Shaping a nanobody against a DUF4219 domain-containing protein from Cajanus cajan

The binder covers a largely helical surface of this pigeon pea protein, where aromatic side chains lie among charged ones.

Target sequence: MAGLTNGIPLPKLTKDVNYDNWKLQMKALLGSQDNWDVVENGHEEPVTTEGYTNAQLNALKVVRAKDKATLYLLYRAVDESGFEKIANAKSSKEAWDILEKTKKGDERVKQVRLQTLRGKL

Starting nanobody: QVQLQESGGGSVQAGGSLKLSCAASGRISRILEMGWFRQAPGQDREFVATIFWDGDTNYADSVKGRFTISRDNAKNTGYLQMNSLKPEDTAVYYCAAAGFERESGGFSYYYWGQGTQVTVSS

Co-folded model of the target and the binder:
Amino acid sequence: MAGLTNGIPLPKLTKDVNYDNWKLQMKALLGSQDNWDVVENGHEEPVTTEGYTNAQLNALKVVRAKDKATLYLLYRAVDESGFEKIANAKSSKEAWDILEKTKKGDERVKQVRLQTLRGKL
Amino acid sequence: QVQLQESGGGSVQAGGSLKLSCAASGRISRILEMGWFRQAPGQDREFVATIFWDGDTNYADSVKGRFTISRDNAKNTGYLQMNSLKPEDTAVYYCAAAGFERESGGFSYYYWGQGTQVTVSS
Repeated sequence: MAGLTNGIPLPKLTKDVNYDNWKLQMKALLGSQDNWDVVENGHEEPVTTEGYTNAQLNALKVVRAKDKATLYLLYRAVDESGFEKIANAKSSKEAWDILEKTKKGDERVKQVRLQTLRGKL
Repeated sequence: QVQLQESGGGSVQAGGSLKLSCAASGRISRILEMGWFRQAPGQDREFVATIFWDGDTNYADSVKGRFTISRDNAKNTGYLQMNSLKPEDTAVYYCAAAGFERESGGFSYYYWGQGTQVTVSS
């Protein structure tokens, strides 16, 4: 799984990159690989698989593999600061939501600092 | 600059064991994926094993059940325990890692070690 996308360019989310542009590019990439649905909607982890048929176990395995592949893509598409924030996420949906909240927070702090600097001028 | 340093190679009799280590230093701050590859004379470099940040592993069929990959994230070090060694395991073993660079903080694809020789005698 990991390394299979080494030749595919990934957008990189750094402090200097526009988050909205990165978001659109990542959504397009994940959609093209049929991976956007686990980010957008998430998936439920069962409390137990006791009583699952083989078909149900296989379906769960497929969803888990899709989610892990998507998480790995997200890890490769951020810098180390972004990775530190999402490293403990349990799903690609959780990781995505963390990145979105972090960027919204960064923009709020940036606006406050700009207002502070104008006040001193 | 040397980013990965292998150790633990050497010569053993068939059936013996060796443990390889791979220490990341320099530019690599966090390892997302670490693996081992090997190259025998006149052959292409081939996959042996890999381990991910979450502990998940993959092995080449030729080494399953005999080799165990592990990692110590606190030390940025990976290990390859090689048991029941065979003459066909004779090769230069290369460590590879993918992770974040200290200076840029960006993700970088595989850094490679210089290789360590493993020789298994009949």

Both chains are numbered sequentially, without an antibody numbering scheme. At the start, the binder's CDR1 and CDR2 loops together cover target Lys68, Tyr72, Tyr75, Glu80 and Phe83, while CDR3 meets target Arg76, Asp79, Glu80 and Phe83. All structures and outcomes here are computed, not measured in an assay. Each mutant is compared with the template, the best design so far.

1. The first mutant changes phenylalanine 107 to proline in CDR3, and the predicted verdict is an improved binder. Phe107 lies against target Arg76, whereas Pro107 rests on target Lys12, Val78 and Asp79. Binder Asp56 also gains a hydrogen bond to target Tyr72. Proline restricts the backbone and may hold the loop in a suitable shape. This mutant becomes the template.

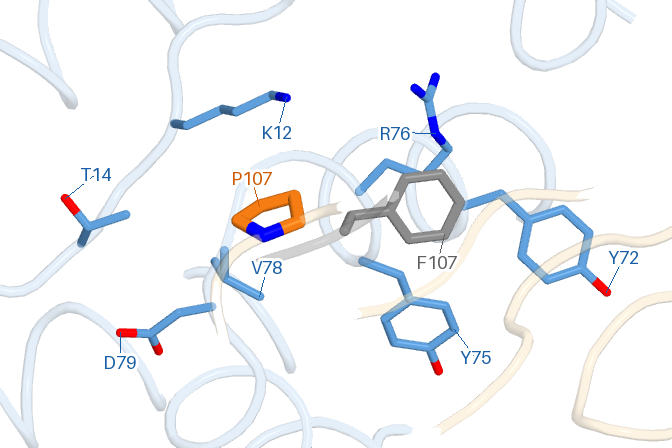
Phenylalanine 107 to proline, with the old side chain in gray, the new in orange, and target residues including Lys12, Arg76, Val78 and Asp79 in blue. The close-ups each come from a single predicted structure, whose polar contacts are dashed; only those that persist from model to model count as bonds in the text.

2. If the binder takes on aspartate 54 to glutamate in CDR2 and proline 107 to valine, its predicted engagement is severely impaired. In the template, Asp54 forms a salt bridge with target Lys68 and hydrogen-bonds to target Tyr72. Glutamate keeps the charge but is longer, and valine lacks proline's ring. No reliable complex emerges, and neither substitution can be blamed alone.

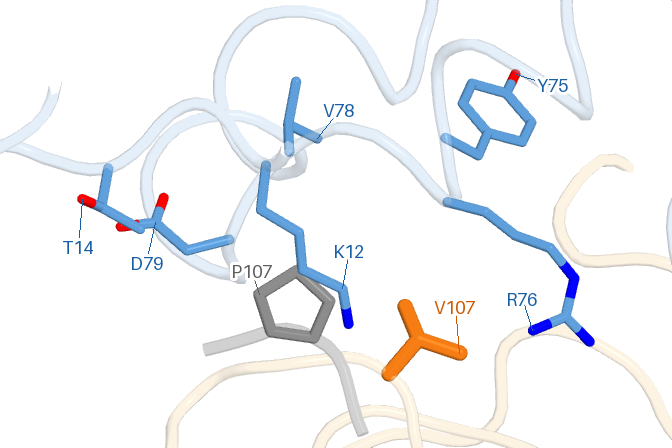
Proline 107 to valine, near target Lys12, Val78 and Asp79.

3. Proline 107 to glutamate together with tyrosine 110 to aspartate, both in CDR3, hurts predicted binding. Binder Tyr110 lies against target Gly3, Leu4 and Arg76, hydrogen-bonding to Arg76 and the Gly3 backbone. The mutant trades rings for acidic groups, which are costly to bury, and its placement is uncertain. The separate effects are unresolved.

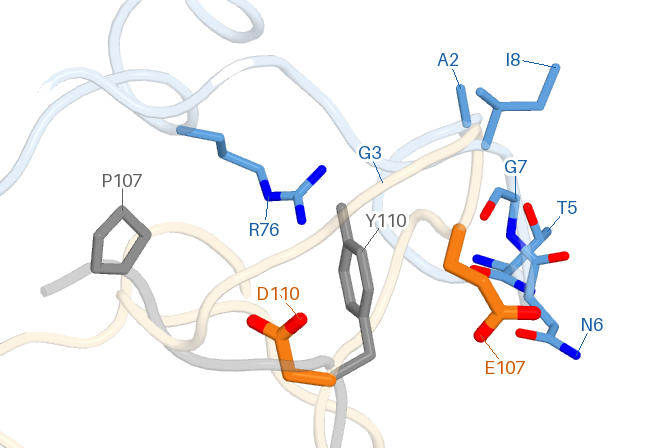
Proline 107 to glutamate and tyrosine 110 to aspartate, overlaid on the template's pose near target Gly3 and Arg76.

4. With proline 107 to leucine alone, predicted affinity falls sharply. Leucine is hydrophobic, yet no dependable pose places it against target Lys12, Val78 and Asp79. Since proline also outperforms phenylalanine, its compactness or backbone restraint probably matters more than nonpolar bulk.

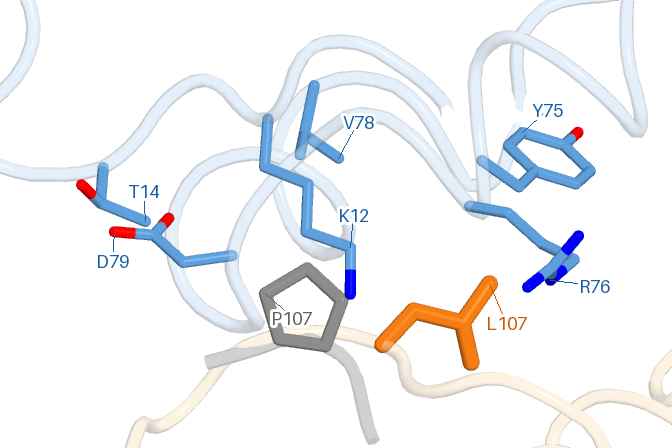
Proline 107 to leucine, overlaid on the template's pose near target Lys12, Val78 and Asp79.

5. For tyrosine 110 to histidine, the predicted verdict is a greatly impaired binder, with no settled position on the target. Histidine is smaller and more polar, so it may be unable to cover target Leu4 while reaching Gly3 and Arg76 as tyrosine does.

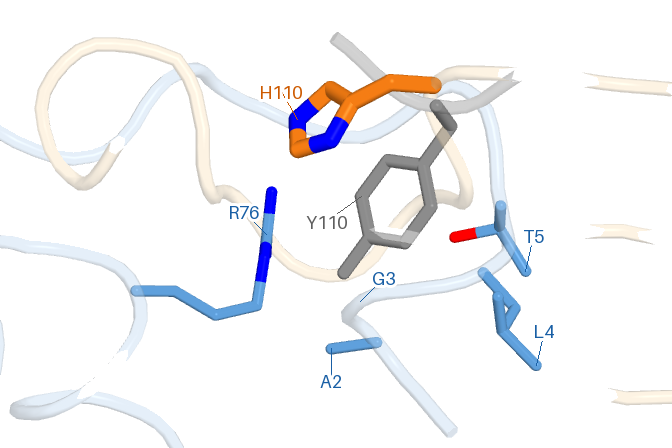
Tyrosine 110 to histidine, overlaid on the template's pose near target Gly3, Leu4 and Arg76.

6. If CDR3 takes on phenylalanine 100 to proline, engagement is expected to be much weaker. Phe100 spreads across target Asp79, Glu80 and Phe83. Proline removes that broad aromatic face and constrains the backbone, and either effect could explain why no credible complex forms.

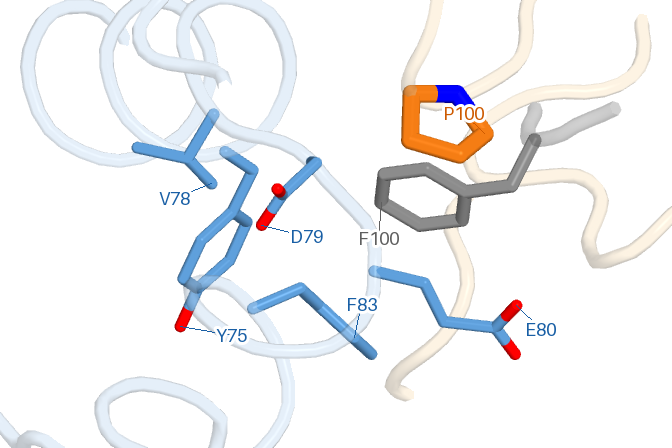
Phenylalanine 100 to proline, overlaid on the template's pose near target Asp79, Glu80 and Phe83.

7. Tryptophan 53 to phenylalanine in CDR2 neither helps nor hurts predicted binding appreciably. The smaller ring still meets target Tyr75 and Phe83 but no longer reaches Ala87, and binder Asp54 stops packing against target Tyr72. Covering the aromatic pair appears sufficient here. The template keeps Trp53.

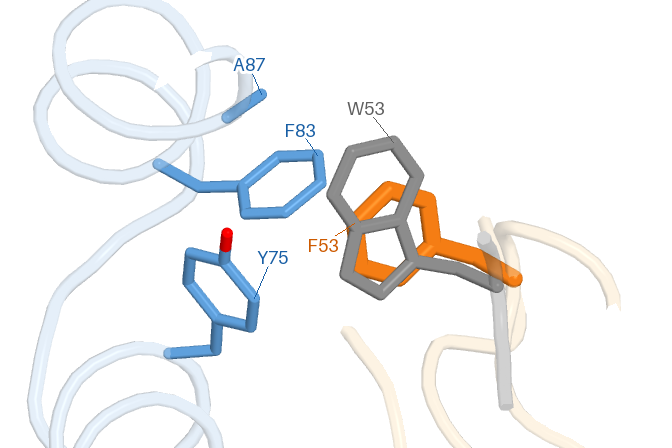
Tryptophan 53 to phenylalanine, beside target Tyr75, Phe83 and Ala87.

8. When glycine 106 to arginine enters CDR3, predicted affinity holds about level. Glycine only grazes target Asp79, while arginine lies against target Thr14 and hydrogen-bonds to it. The cost of ordering a long, flexible side chain may offset that gain. Gly106 stays.

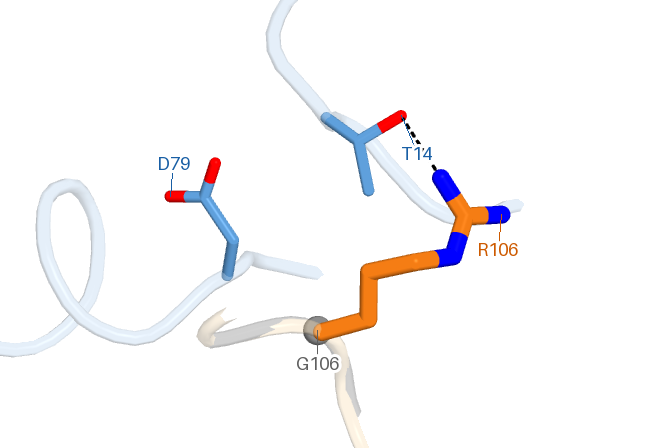
Glycine 106 to arginine, near target Thr14 and Asp79.

9. For leucine 32 to arginine in CDR1 with aspartate 54 to tyrosine, the predicted verdict is a far poorer binder, with no trustworthy pose. Leu32 sits against target Tyr75 and Phe83, where a charge may be unwelcome. Tyrosine at 54 adds bulk and cannot form the salt bridge to target Lys68. Either substitution could be responsible.

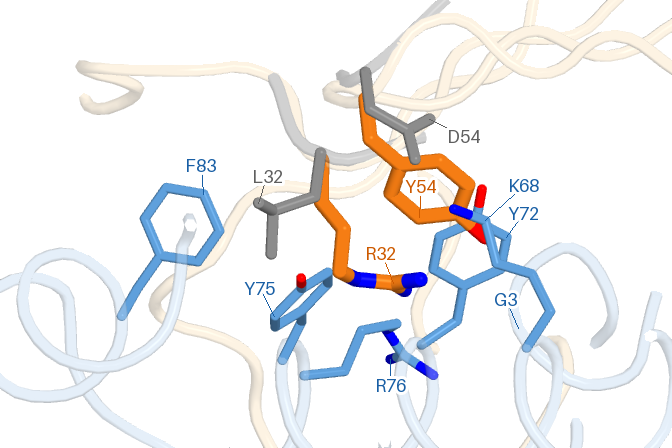
Leucine 32 to arginine and aspartate 54 to tyrosine, overlaid on the template's pose near target Lys68, Tyr72, Tyr75 and Phe83.

10. If CDR1 takes on glutamate 33 to isoleucine, engagement is predicted to suffer badly, and the binder's placement becomes unclear. In the template, Glu33 simply leans on target Leu4, a neighbor that would seem to suit isoleucine. The contacts do not explain this loss.

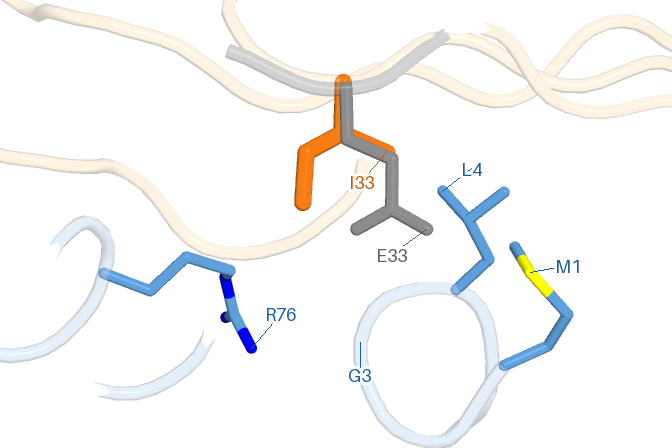
Glutamate 33 to isoleucine, overlaid on the template's pose near target Gly3, Leu4 and Arg76.

11. Aspartate 54 to glutamine helps predicted binding greatly. Gln54 gives up the salt bridge with target Lys68 and the hydrogen bond to Tyr72, though it still lies against that ring. It now hydrogen-bonds to target Lys68, Tyr75 and the backbone of Ala87 and Ala89. The longer amide both donates and accepts hydrogen bonds, which probably makes this network possible. Binder Trp53 also bonds to the Ala87 backbone, while binder Pro107 shifts from target Val78 and Asp79 to Thr14, and binder Gly105 loses its backbone bond to target Glu80. This mutant becomes the template.

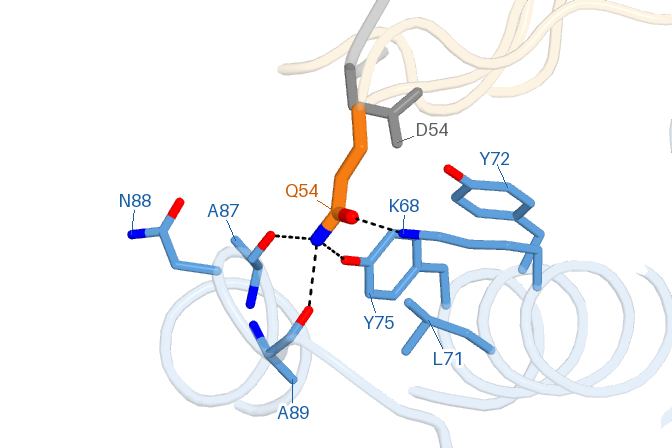
Aspartate 54 to glutamine, among target Lys68, Tyr72, Tyr75, Ala87 and Ala89.

12. With aspartate 56 to tyrosine in CDR2, predicted affinity falls steeply. Asp56 forms a salt bridge with target Lys68 and a hydrogen bond to Tyr72, whereas tyrosine merely rests on Lys68. Binder Gln54 also loses its bond to that lysine, and binder Arg30 its salt bridge with target Glu84. The small acid seems to anchor the surrounding polar contacts.

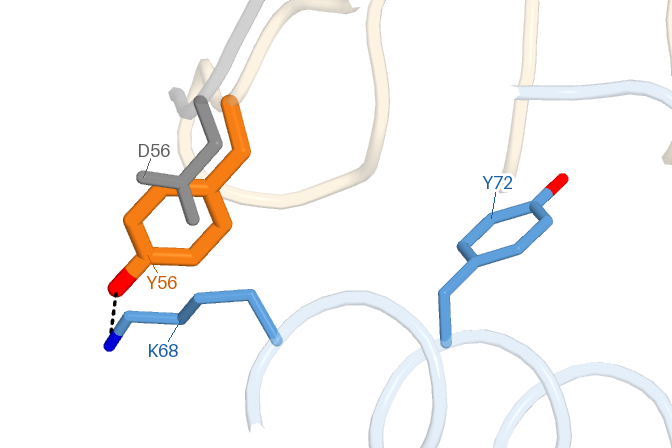
Aspartate 56 to tyrosine, beside target Lys68 and Tyr72.

13. For arginine 30 to phenylalanine in CDR1, the predicted verdict is a greatly impaired binder. Both side chains contact target Phe83, but only arginine pairs with Glu84. Binder Gln54 also lets go of target Lys68 and Tyr72. CDR3 regains its earlier contacts with target Val78, Asp79 and Glu80, apparently without compensating.

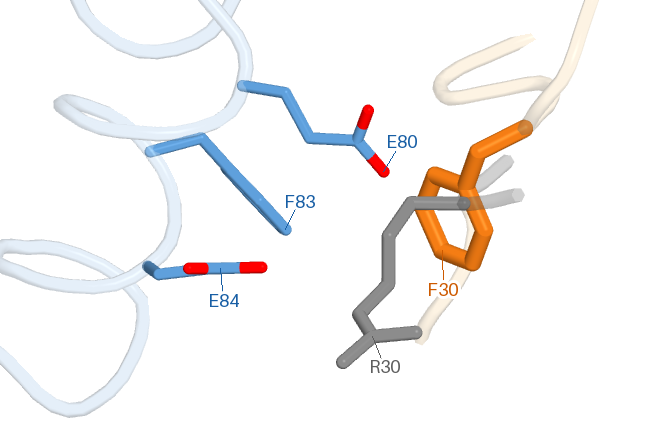
Arginine 30 to phenylalanine, near target Glu80, Phe83 and Glu84.

14. If the binder instead takes on arginine 30 to leucine, predicted engagement is impaired, though less severely. Contact with target Phe83 again survives, while the Glu84 salt bridge and the same Gln54 contacts disappear. Together, these mutants suggest that position 30 needs positive charge as well as a nonpolar stem.

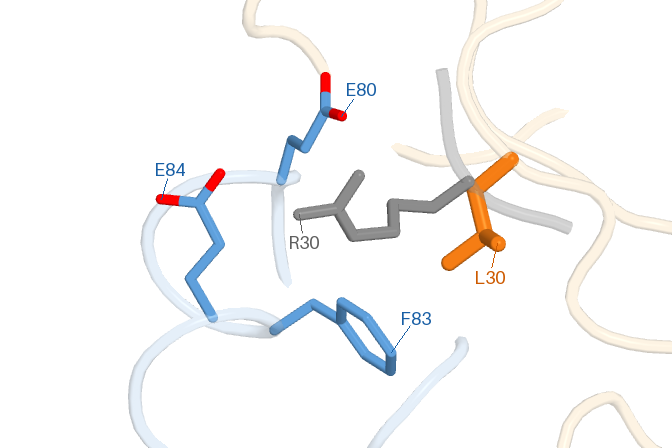
Arginine 30 to leucine, near target Glu80, Phe83 and Glu84.

15. Phenylalanine 100 to isoleucine hurts predicted binding greatly. Isoleucine still touches target Glu80 and Phe83 but misses Asp79. Binder Ser29 loses its hydrogen bond to Glu80, and binder Pro107 leaves target Lys12 and Thr14. As with proline, a smaller nonpolar residue seems unable to replace the flat ring.

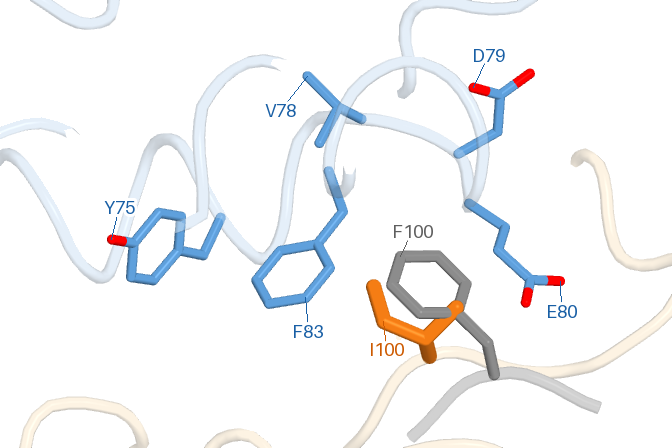
Phenylalanine 100 to isoleucine, near target Asp79, Glu80 and Phe83.

16. When arginine 30 to lysine and phenylalanine 52 to tyrosine enter together, predicted affinity rises. Lys30 keeps the contact with target Phe83 and the salt bridge with Glu84, and now pairs with Glu80 too. Tyr52 in CDR2 rests on target Tyr72 as phenylalanine does, while binder Trp53 loses its bond to the target's Ala87 backbone. The added charge pairing is a plausible cause, but neither substitution is tested alone. Both are kept.

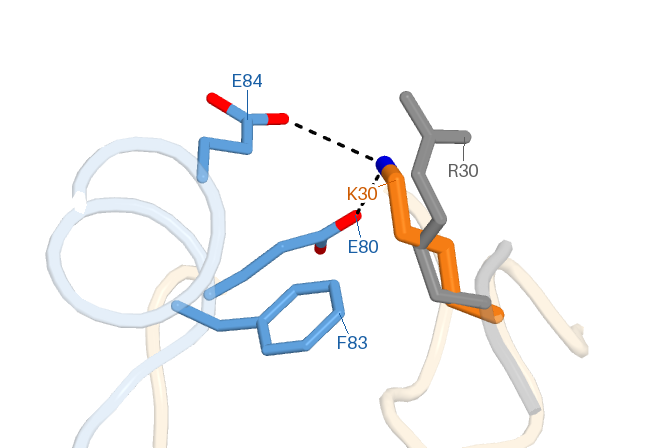
Arginine 30 to lysine, near target Glu80, Phe83 and Glu84.

This last mutant is the best overall, carrying Lys30, Tyr52, Gln54 and Pro107. It is predicted to bind far better than the starting nanobody, through a confidently modelled interface.

Final nanobody: QVQLQESGGGSVQAGGSLKLSCAASGRISKILEMGWFRQAPGQDREFVATIYWQGDTNYADSVKGRFTISRDNAKNTGYLQMNSLKPEDTAVYYCAAAGFERESGGPSYYYWGQGTQVTVSS

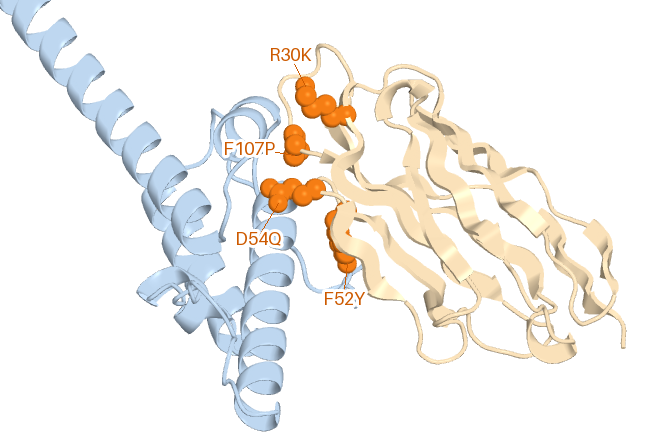
The whole final complex, with the target in pale blue, the binder in pale orange and the side chains that differ from the start as orange spheres.

The predictions favor a binder that covers the target's Tyr75 and Phe83 with nonpolar side chains and meets the surrounding charges with complementary ones. Binder Leu32, an aromatic ring at 53 and Phe100 supply the cover, with an aromatic residue at 52 against target Tyr72. A positive side chain at binder position 30 suits target Glu80 and Glu84, and Asp56 suits target Lys68. At binder position 54, the preference is for glutamine, whose amide reaches both side chains and backbone of the target. In CDR3, the predictions favor Pro107 beside target Lys12 and Thr14, and Tyr110 against target Leu4, while position 106 tolerates arginine without benefit.

They disfavor hydrophobic replacements for the charged binder residues at 30, 33 and 56, smaller substitutes for Phe100 or Tyr110, and leucine in place of Pro107.